# Mutations in a minibinder against a phage head-tail connector protein

The target was a gp6-like phage head-tail connector protein from *Sediminispirochaeta smaragdinae*, possibly a single domain of it.

Target sequence: MNNLTTWEAVKKRLDLEESQENEAESLIAVASRRAETYTSRKLSADDHVVILSGTGSRTLQLPQYPILSVTGVWFDTYGVFDTGTELTEYTRDDETGRLFRRSCWVRGFRNIKVSYRAGYEEGSIPEDLEESVIQLVGYWLGSQGISWLDKGNALSGEYQTMYVGVMDLPFQVRNVWDAYREVSV

Starting binder sequence: SAKEIIEELNIVQDYIDYYLKQYKEEKANPEEADEEEIEYLERILRELSRIYNRLLPAALRAFAQ

Predicted structure:
């Protein structure tokens, strides 16, 4: 599992001591996993295989992005893909994760398989996303285990219905991660 | 120790990721969605989140010592 920032970046940004490396590395990993859960995305680059239902329109949304490469796209009316037909007529919008096909994606149920690589490679993590993870690590280090829930919250009963994973995040971090949430498909 | 608490936190996160994936899959097709399964997944995710939110401050306190 790839982290969204490094010890070197965190140390420099937060002015940490070398003695804090093990603690910071643990928190970087925890924060990076939290970001992926919050956004419902595998933000670090990885290989994916997905079976999608054709839209009957020219656009097909992949669940992970930005696109780094596409190994193949296959069509099979029955969704088995043992000998499915490879589709080669399409273009891609890497930043949005969309495949565009002039002749449209045949409407159907789980009749399109895509094998691709997507996400942010090490060294290509967006600056705001990386900074948000650094800020969260700094927030945790500064709190020394003091929960923001202990500060009293007039909305305490209502926030029990909040989306899983948001209850302990600073506002600035949530604002950035909201921009990286998966799109609806 | 802080290391042990982080290990428990990672285990809880594994369960959150597992059930959150099932929750999203169940909600992605509302015509075939099982309402009882959705309520079950919501309860489990809520309890796992509560546990997570207790473990993380404990790990931070252990690091501070």
């Amino acid at each position: 599992m790839n982290n969204l920032t490094t010890w070197e970046a965190v140390k420099k940004r937060l002015d940490l001591e070398e003695s804090q490396e093990n603690e910071a590395e643990s928190l970087i990993a925890v924060a990076s996993r939290r970001a992926e859960t919050y956004t419902s995305r595998k933000l670090s680059a990885d290989d994916h295989v997905v079976i999608l239902s054709g839209t009957g329109s020219r656009t097909l949304q992949l669940p992970q992005y930005p696109i780094l490469s596409v190994t193949g796209v296959w069509f099979d009316t029955y969704g088995v893909f043992d000998t499915g037909t490879e589709l080669t007529e399409y273009t891609r919008d890497d930043e949005t994760g969309r495949l565009f096909r002039r002749s449209c994606w045949v409407r159907g149920f789980r009749n399109i398989k895509v094998s691709y690589r997507a996400g942010y490679e090490e060294g290509s993590i967006p600056e705001d996303l990386e900074e948000s993870v650094i800020q969260l690590v700094g927030y945790w280090l500064g709190s020394q285990g003091i929960s923001w829930l202990d500060k009293g919250n007039a909305l305490s009963g209502e926030y029990q219905t909040m989306y899983v994973g948001v209850m302990d995040l600073p506002f600035q971090v949530r604002n950035v991660w909201d921009a990286y949430r998966e799109v609806s498909v | 120790s802080a290391k042990e608490i982080i290990e428990e936190l990672n285990i809880v996160q594994d369960y959150i990721d597992y059930y959150l994936k099932q929750y999203k899959e169940e909600k992605a097709n509302p015509e075939e969605a099982d309402e009882e399964e959705i309520e079950y997944l919501e309860r489990i995710l809520r309890e796992l989140s509560r546990i997570y939110n207790r473990l993380l401050p404990a790990a931070l306190r252990a690091f501070a010592q």

The site combined nonpolar target residues, including Leu27, Val30 and Trp140, with the positively charged Arg33 and Arg34. On the binder's first helix, Asp14 and Asp17 formed salt bridges with target Arg33, and Lys24 formed one with target Glu182. On the second, Tyr52 rested against target Arg34, while Leu56 and Leu60 met target Trp140. All structures and binding outcomes described here were computed, and none was measured experimentally.

Each trial mutated the current lead, initially the starting binder, and was compared with it.

## Leucine 45 to tyrosine and tyrosine 52 to glutamine

This double variant was compared with the current lead, and its predicted binding was judged far worse. Binder Leu45 had made no consistent target contact, whereas Tyr52 had lain against target Arg34. No reliable bound arrangement emerged. Losing the ring at position 52 was a possible cause, but the trial could not separate the two mutations, and both were dropped.

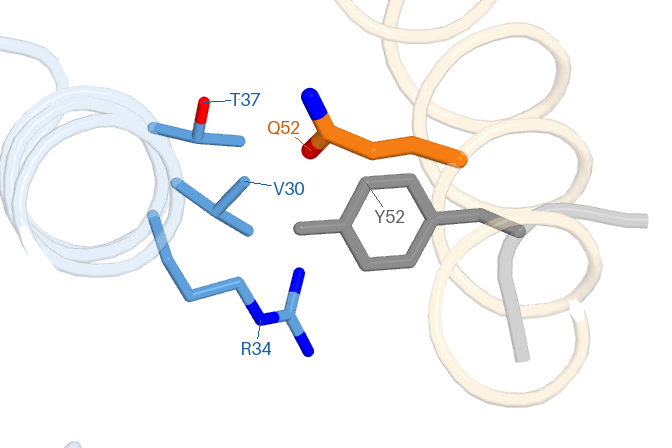
Tyrosine 52 to glutamine near target Val30, Arg34 and Thr37, with the old side chain in gray, the new one in orange and target residues in blue. Here and below, any dashes link polar atoms that lie close in one sampled model; the description keeps to bonds found in a majority of the models.

## Serine 49 to asparagine

For serine 49 to asparagine, the predicted verdict was favorable. On the second helix, serine had only grazed target Val164, and asparagine lightly brushed target Arg34 and Gly165. Its longer amide side chain may have reached polar partners more easily, although such faint contacts did not establish why it helped. The variant became the current lead.

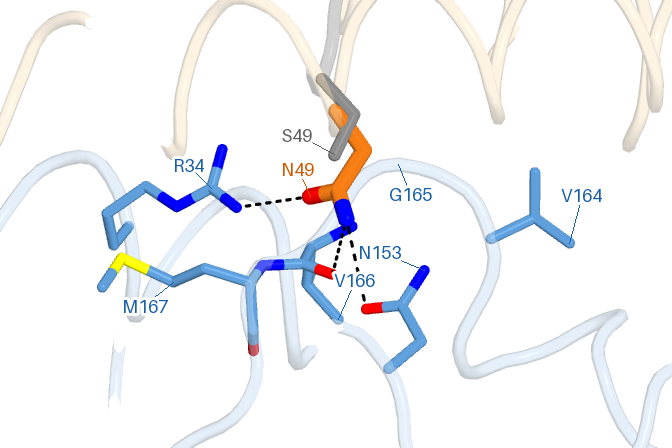
Serine 49 to asparagine, with target Arg34, Val164, Gly165 and Val166.

## Glutamine 13 to leucine and leucine 56 to tyrosine

After these two mutations, the modelled interface was plausibly far less stable. Binder Gln13 had leaned on target Arg33 and hydrogen-bonded to Arg34 and Thr37, while Leu56 had sat against target Trp140. Leucine could not supply those side-chain hydrogen bonds, and tyrosine added bulk and a hydroxyl at a nonpolar contact. Either might have explained why the variant could not be placed with confidence. Neither was kept.

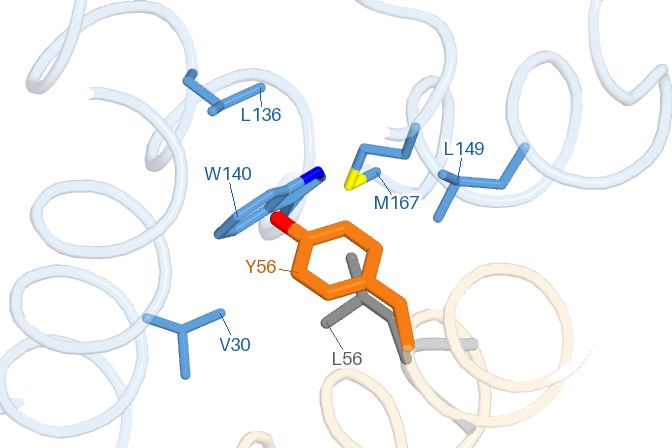
Leucine 56 to tyrosine, overlaid on the earlier pose, with target Val30, Trp140 and Leu149.

## Tyrosine 52 to phenylalanine

Set against the current lead, the phenylalanine variant was predicted to bind better. Tyrosine had contacted target Arg34, whereas phenylalanine also reached target Val30 and Trp140. Removing the hydroxyl probably let the ring settle among these nonpolar neighbors. The binder shifted, bringing its Phe63 against target Asn22 and breaking the hydrogen bond from its Gln13 to target Thr37. Phe52 was carried forward.

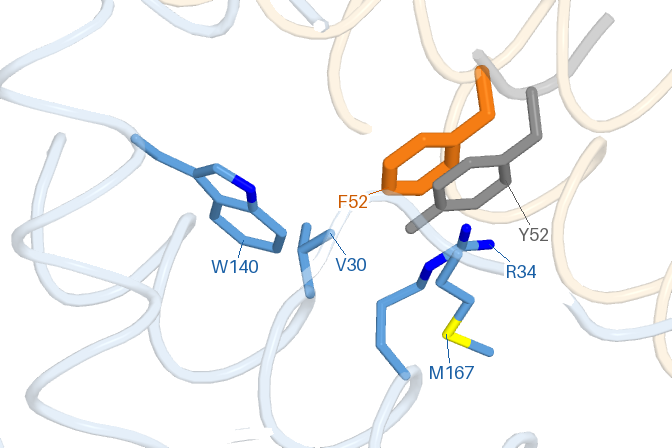
Tyrosine 52 to phenylalanine, with target Val30, Arg34, Trp140 and Met167.

## Phenylalanine 52 to glutamine

The computed verdict on phenylalanine 52 to glutamine was strongly unfavorable. The ring had spanned target Val30, Arg34 and Trp140, and without it no dependable complex was found. A flexible polar amide presumably could not replace that broad nonpolar face. Glutamine at this position could thus have sufficed to explain the first trial. Phe52 remained.

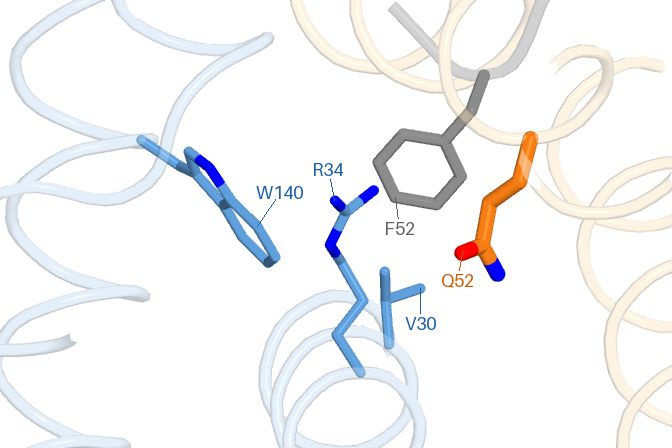
Phenylalanine 52 to glutamine, with target Val30, Arg34 and Trp140.

## Arginine 46 to histidine

With histidine at position 46, the predicted interface was plausibly as stable as before. Arginine, on the second helix, had made only glancing contact with target Gln160, and histidine instead rested on target Leu155. The exchange suggested that arginine's length and charge were dispensable here. The mutation was not adopted.

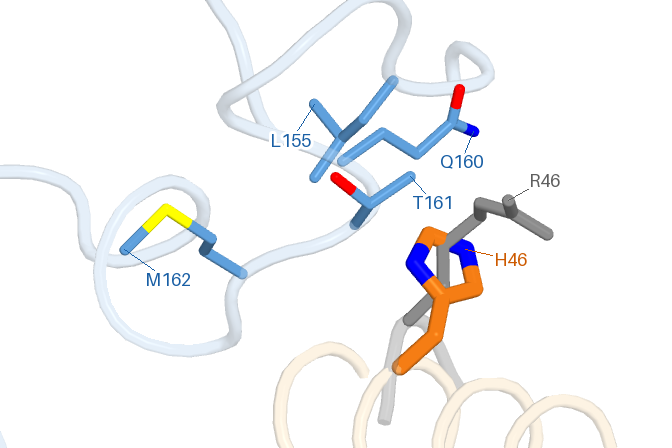
Arginine 46 to histidine, with target Leu155, Gln160, Thr161 and Met162.

## Leucine 56 to histidine

The histidine 56 variant was judged far worse than the current lead in predicted binding. Leucine had contacted target Trp140 and Gly145. Histidine still met Trp140 and hydrogen-bonded to target Asp168, but the binder moved. Its first helix gained contacts with target Leu27, Arg33 and Arg34, while the Lys24 salt bridge was lost, Pro57 left target Gly145 and Leu60 left target Leu27. The new hydrogen bonds apparently did not repay the disturbance caused by a polar ring at a nonpolar contact. Leu56 stayed.

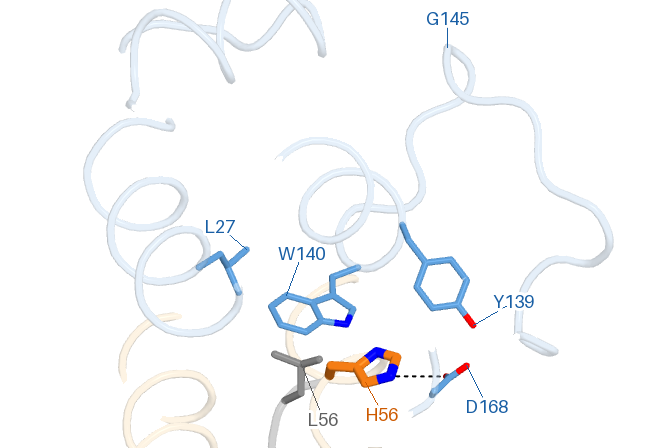
Leucine 56 to histidine, with target Leu27, Trp140, Gly145 and Asp168.

## Aspartate 14 to glutamate and leucine 56 to alanine

For this pair, the predicted verdict was markedly unfavorable. Binder Asp14 had paired with target Arg33, and Leu56 with target Trp140 and Gly145, but the variant had no credible bound pose. Glutamate preserved the charge at a longer reach, while alanine removed most of a hydrophobic side chain. Lost packing was a reasonable explanation, though altered salt-bridge geometry could not be excluded. Both were discarded.

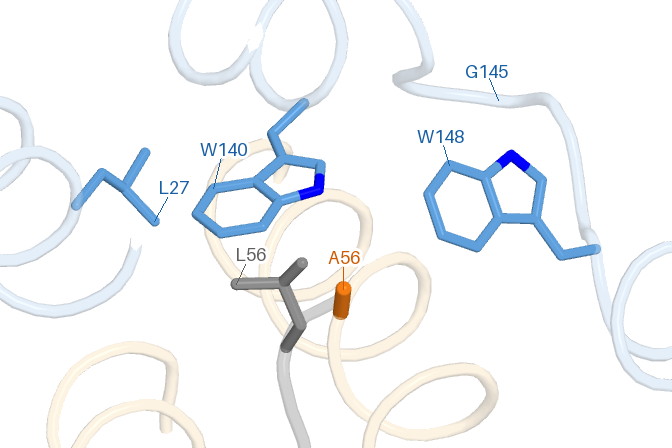
Leucine 56 to alanine, with target Leu27, Trp140, Gly145 and Trp148.

## Aspartate 14 to methionine

After aspartate 14 to methionine, the computed interface was plausibly much less stable. Aspartate had formed a salt bridge with target Arg33, whereas uncharged methionine found no lasting partner. The binder shifted and made new first-helix contacts with target Glu23, Ser26 and Arg34. However, Asp17 also lost its bridge to target Arg33, Asn49 lost a hydrogen bond to target Arg34, and Phe52 parted from target Trp140. Asp14 therefore seemed to help position both helices, and it was retained.

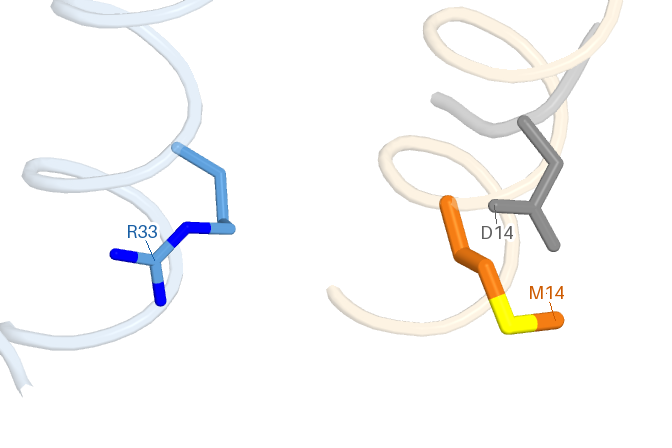
Aspartate 14 to methionine, with target Arg33.

## Leucine 9 to isoleucine and tyrosine 40 to glutamate

This variant was compared with the current lead, and its predicted binding was judged better. Binder Leu9 had no persistent contact in that lead, but isoleucine nestled against target Val30, perhaps helped by its different branching. Neither residue at binder position 40 engaged the target consistently. Elsewhere, Leu45 reached target Tyr163, Gln13 gained a backbone hydrogen bond with target Arg33, and Phe63 left target Asn22. Neither mutation could be credited alone, and both entered the current lead.

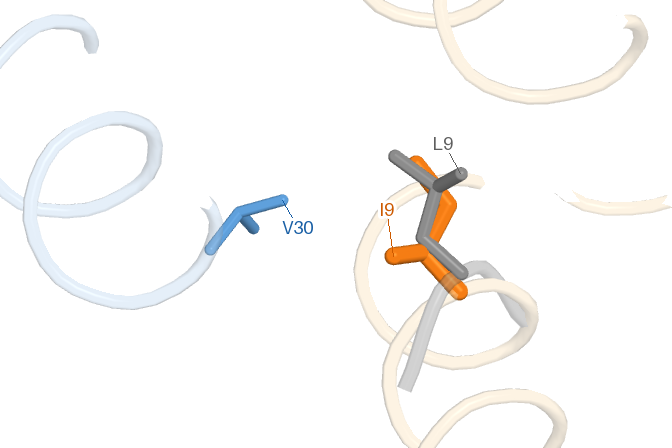
Leucine 9 to isoleucine, with target Val30.

## Isoleucine 6 to lysine and aspartate 17 to asparagine

The modelled verdict on these first-helix mutations was strongly unfavorable. Binder Ile6 had rested on target Ser26, and Asp17 had formed a salt bridge with target Arg33. The variant yielded no trustworthy complex. Asparagine removed a negative charge and lysine added a positive one, so both could have weakened attraction to the target's arginines. Their effects were not separated, and neither was kept.

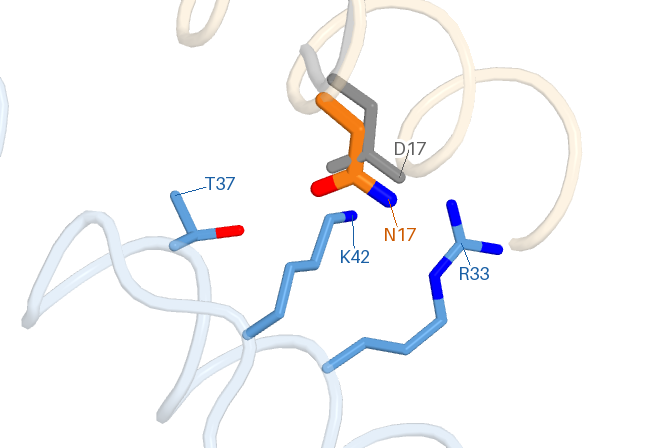
Aspartate 17 to asparagine, overlaid on the earlier pose, with target Arg33, Thr37 and Lys42.

## Proline 57 to alanine

With alanine at position 57, the modelled interface was plausibly about as stable as before. Proline had lain against target Gly145, and alanine met target Leu149 as the binder shifted. Hydrogen bonds formed from Gln13 to target Arg34 and Thr37, and from Asn49 to the backbone of target Val166. Meanwhile, Gln13 lost its backbone bond with target Arg33, Phe52 left target Trp140 and Leu60 left target Gln144. Gains and losses apparently balanced, and Pro57 stayed.

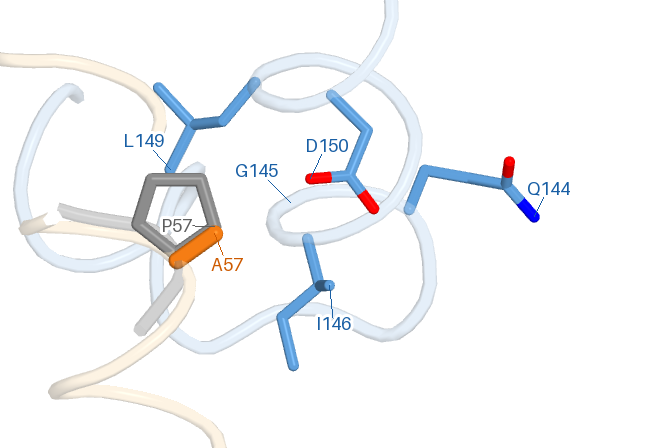
Proline 57 to alanine, with target Gln144, Gly145 and Leu149.

## Tyrosine 23 to alanine

Measured only by prediction against the current lead, the alanine 23 variant was roughly equivalent. The first-helix tyrosine had touched target Tyr163, a contact that alanine did not maintain, while binder Phe63 regained target Asn22. This aromatic contact seemed to contribute little, unlike that of Phe52. The lead was unchanged.

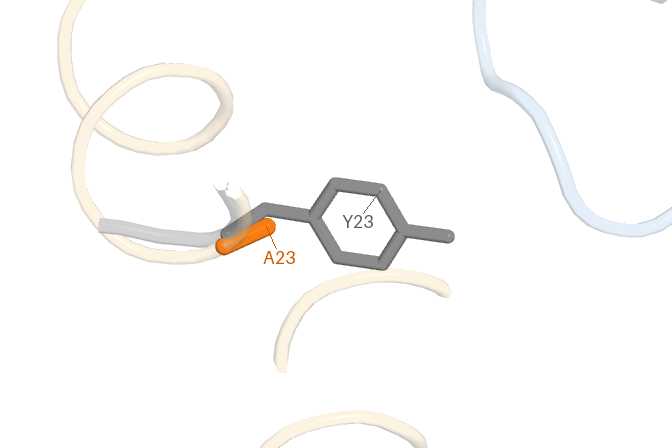
Tyrosine 23 to alanine, with the old binder overlaid on the new pose and no target residue near enough to draw.

## Leucine 56 to isoleucine

For leucine 56 to isoleucine, the predicted verdict was neutral. Both side chains sat against target Trp140, probably because they shared a size and an aliphatic character. Binder Asn53 gained packing and a hydrogen bond to the backbone at target Asp168, while Leu60 lost target Leu27 and Gln13 lost its backbone bond with target Arg33. Leucine was retained.

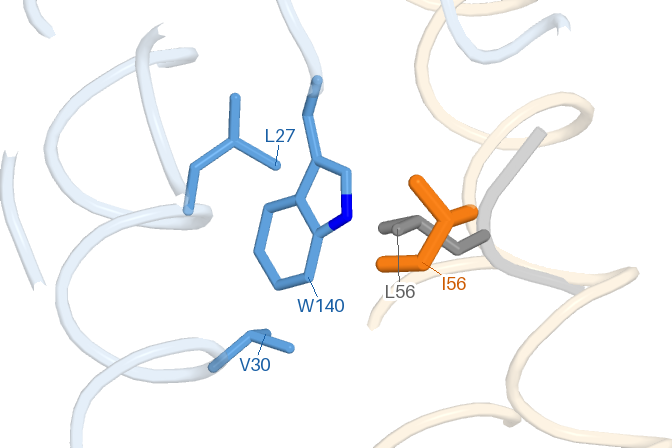
Leucine 56 to isoleucine, with target Leu27, Val30 and Trp140.

## Leucine 56 to phenylalanine and phenylalanine 63 to glutamate

After these second-helix mutations, the predicted interface was plausibly far less stable. Binder Leu56 had contacted target Trp140 and Phe63 had contacted target Glu23, but no convincing pose was found for the variant. A ring at position 56 may have been too bulky, and Glu63 may have been repelled by target Glu23. The trial did not distinguish these explanations, and both mutations were dropped.

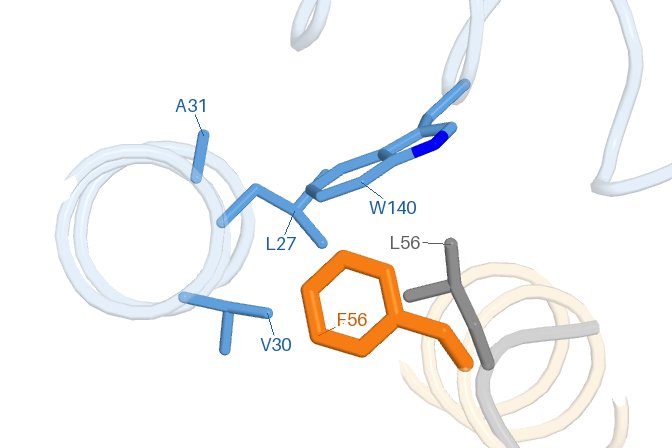
Leucine 56 to phenylalanine, overlaid on the earlier pose, with target Leu27, Val30, Ala31 and Trp140.

## Proline 57 to alanine and phenylalanine 63 to methionine

This combination was judged about equal to the current lead in predicted binding. Methionine kept phenylalanine's contact with target Glu23 and added target Leu27. Alanine again traded target Gly145 for Leu149, which binder Asn53 also reached, and the shift largely repeated that seen with alanine alone. Position 63 thus appeared to accept a flexible nonpolar side chain in place of a ring. Neither mutation was adopted.

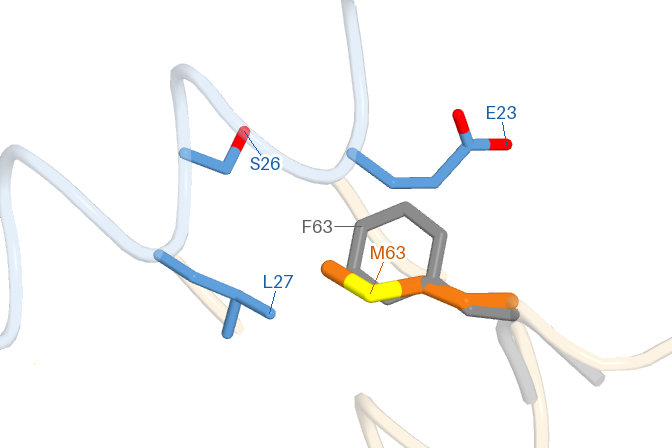
Phenylalanine 63 to methionine, with target Glu23, Ser26 and Leu27.

## Glutamate 42 to threonine

The computed verdict on glutamate 42 to threonine was neutral. The second-helix glutamate had only skimmed target Tyr163, and threonine made no regular contact. Binder Tyr23 gained a hydrogen bond to the backbone of target Thr161, while Leu60 lost target Trp140. Position 42 seemed peripheral, and the lead was unchanged.

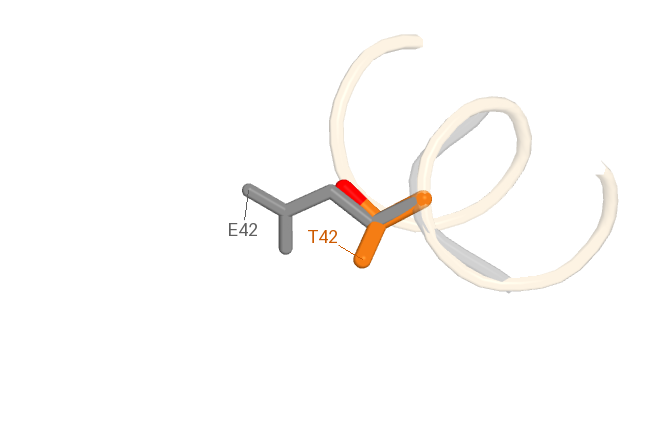
Glutamate 42 to threonine, with the old binder overlaid on the new pose and no target residue near enough to draw.

## The final design and the target's preferences

The best design carried leucine 9 to isoleucine, tyrosine 40 to glutamate, serine 49 to asparagine and tyrosine 52 to phenylalanine. It was predicted to bind far better than the starting binder, with a confidently modelled interface.

Final binder sequence: SAKEIIEEINIVQDYIDYYLKQYKEEKANPEEADEEEIEELERILRELNRIFNRLLPAALRAFAQ

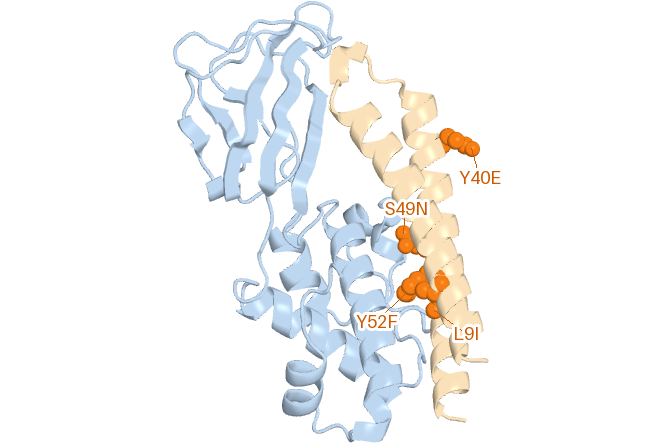
The final complex, with the target in pale blue, the binder in pale orange and the side chains that differ from the start as orange spheres.

The predictions favored a nonpolar center on the binder's second helix. Position 52 did best with phenylalanine against target Val30, Arg34 and Trp140, and position 56 with leucine or isoleucine against Trp140. Asparagine was preferred to serine at position 49, where it hydrogen-bonded to target Arg34 in the final model. On the first helix, the predictions favored aspartate at position 14 facing target Arg33. Support for Asp17 beside it, Gln13, and Ile9 against target Val30 came only from paired mutations. Binder positions 23, 42, 46 and 57 tolerated the substitutions tried, and position 63 tolerated methionine alongside Ala57.

The changes most clearly disfavored by the predictions were glutamine at position 52, histidine at 56 and replacement of the acidic Asp14 with methionine. Alanine, phenylalanine and tyrosine at position 56 were also suspect, although each was tried only with a second mutation.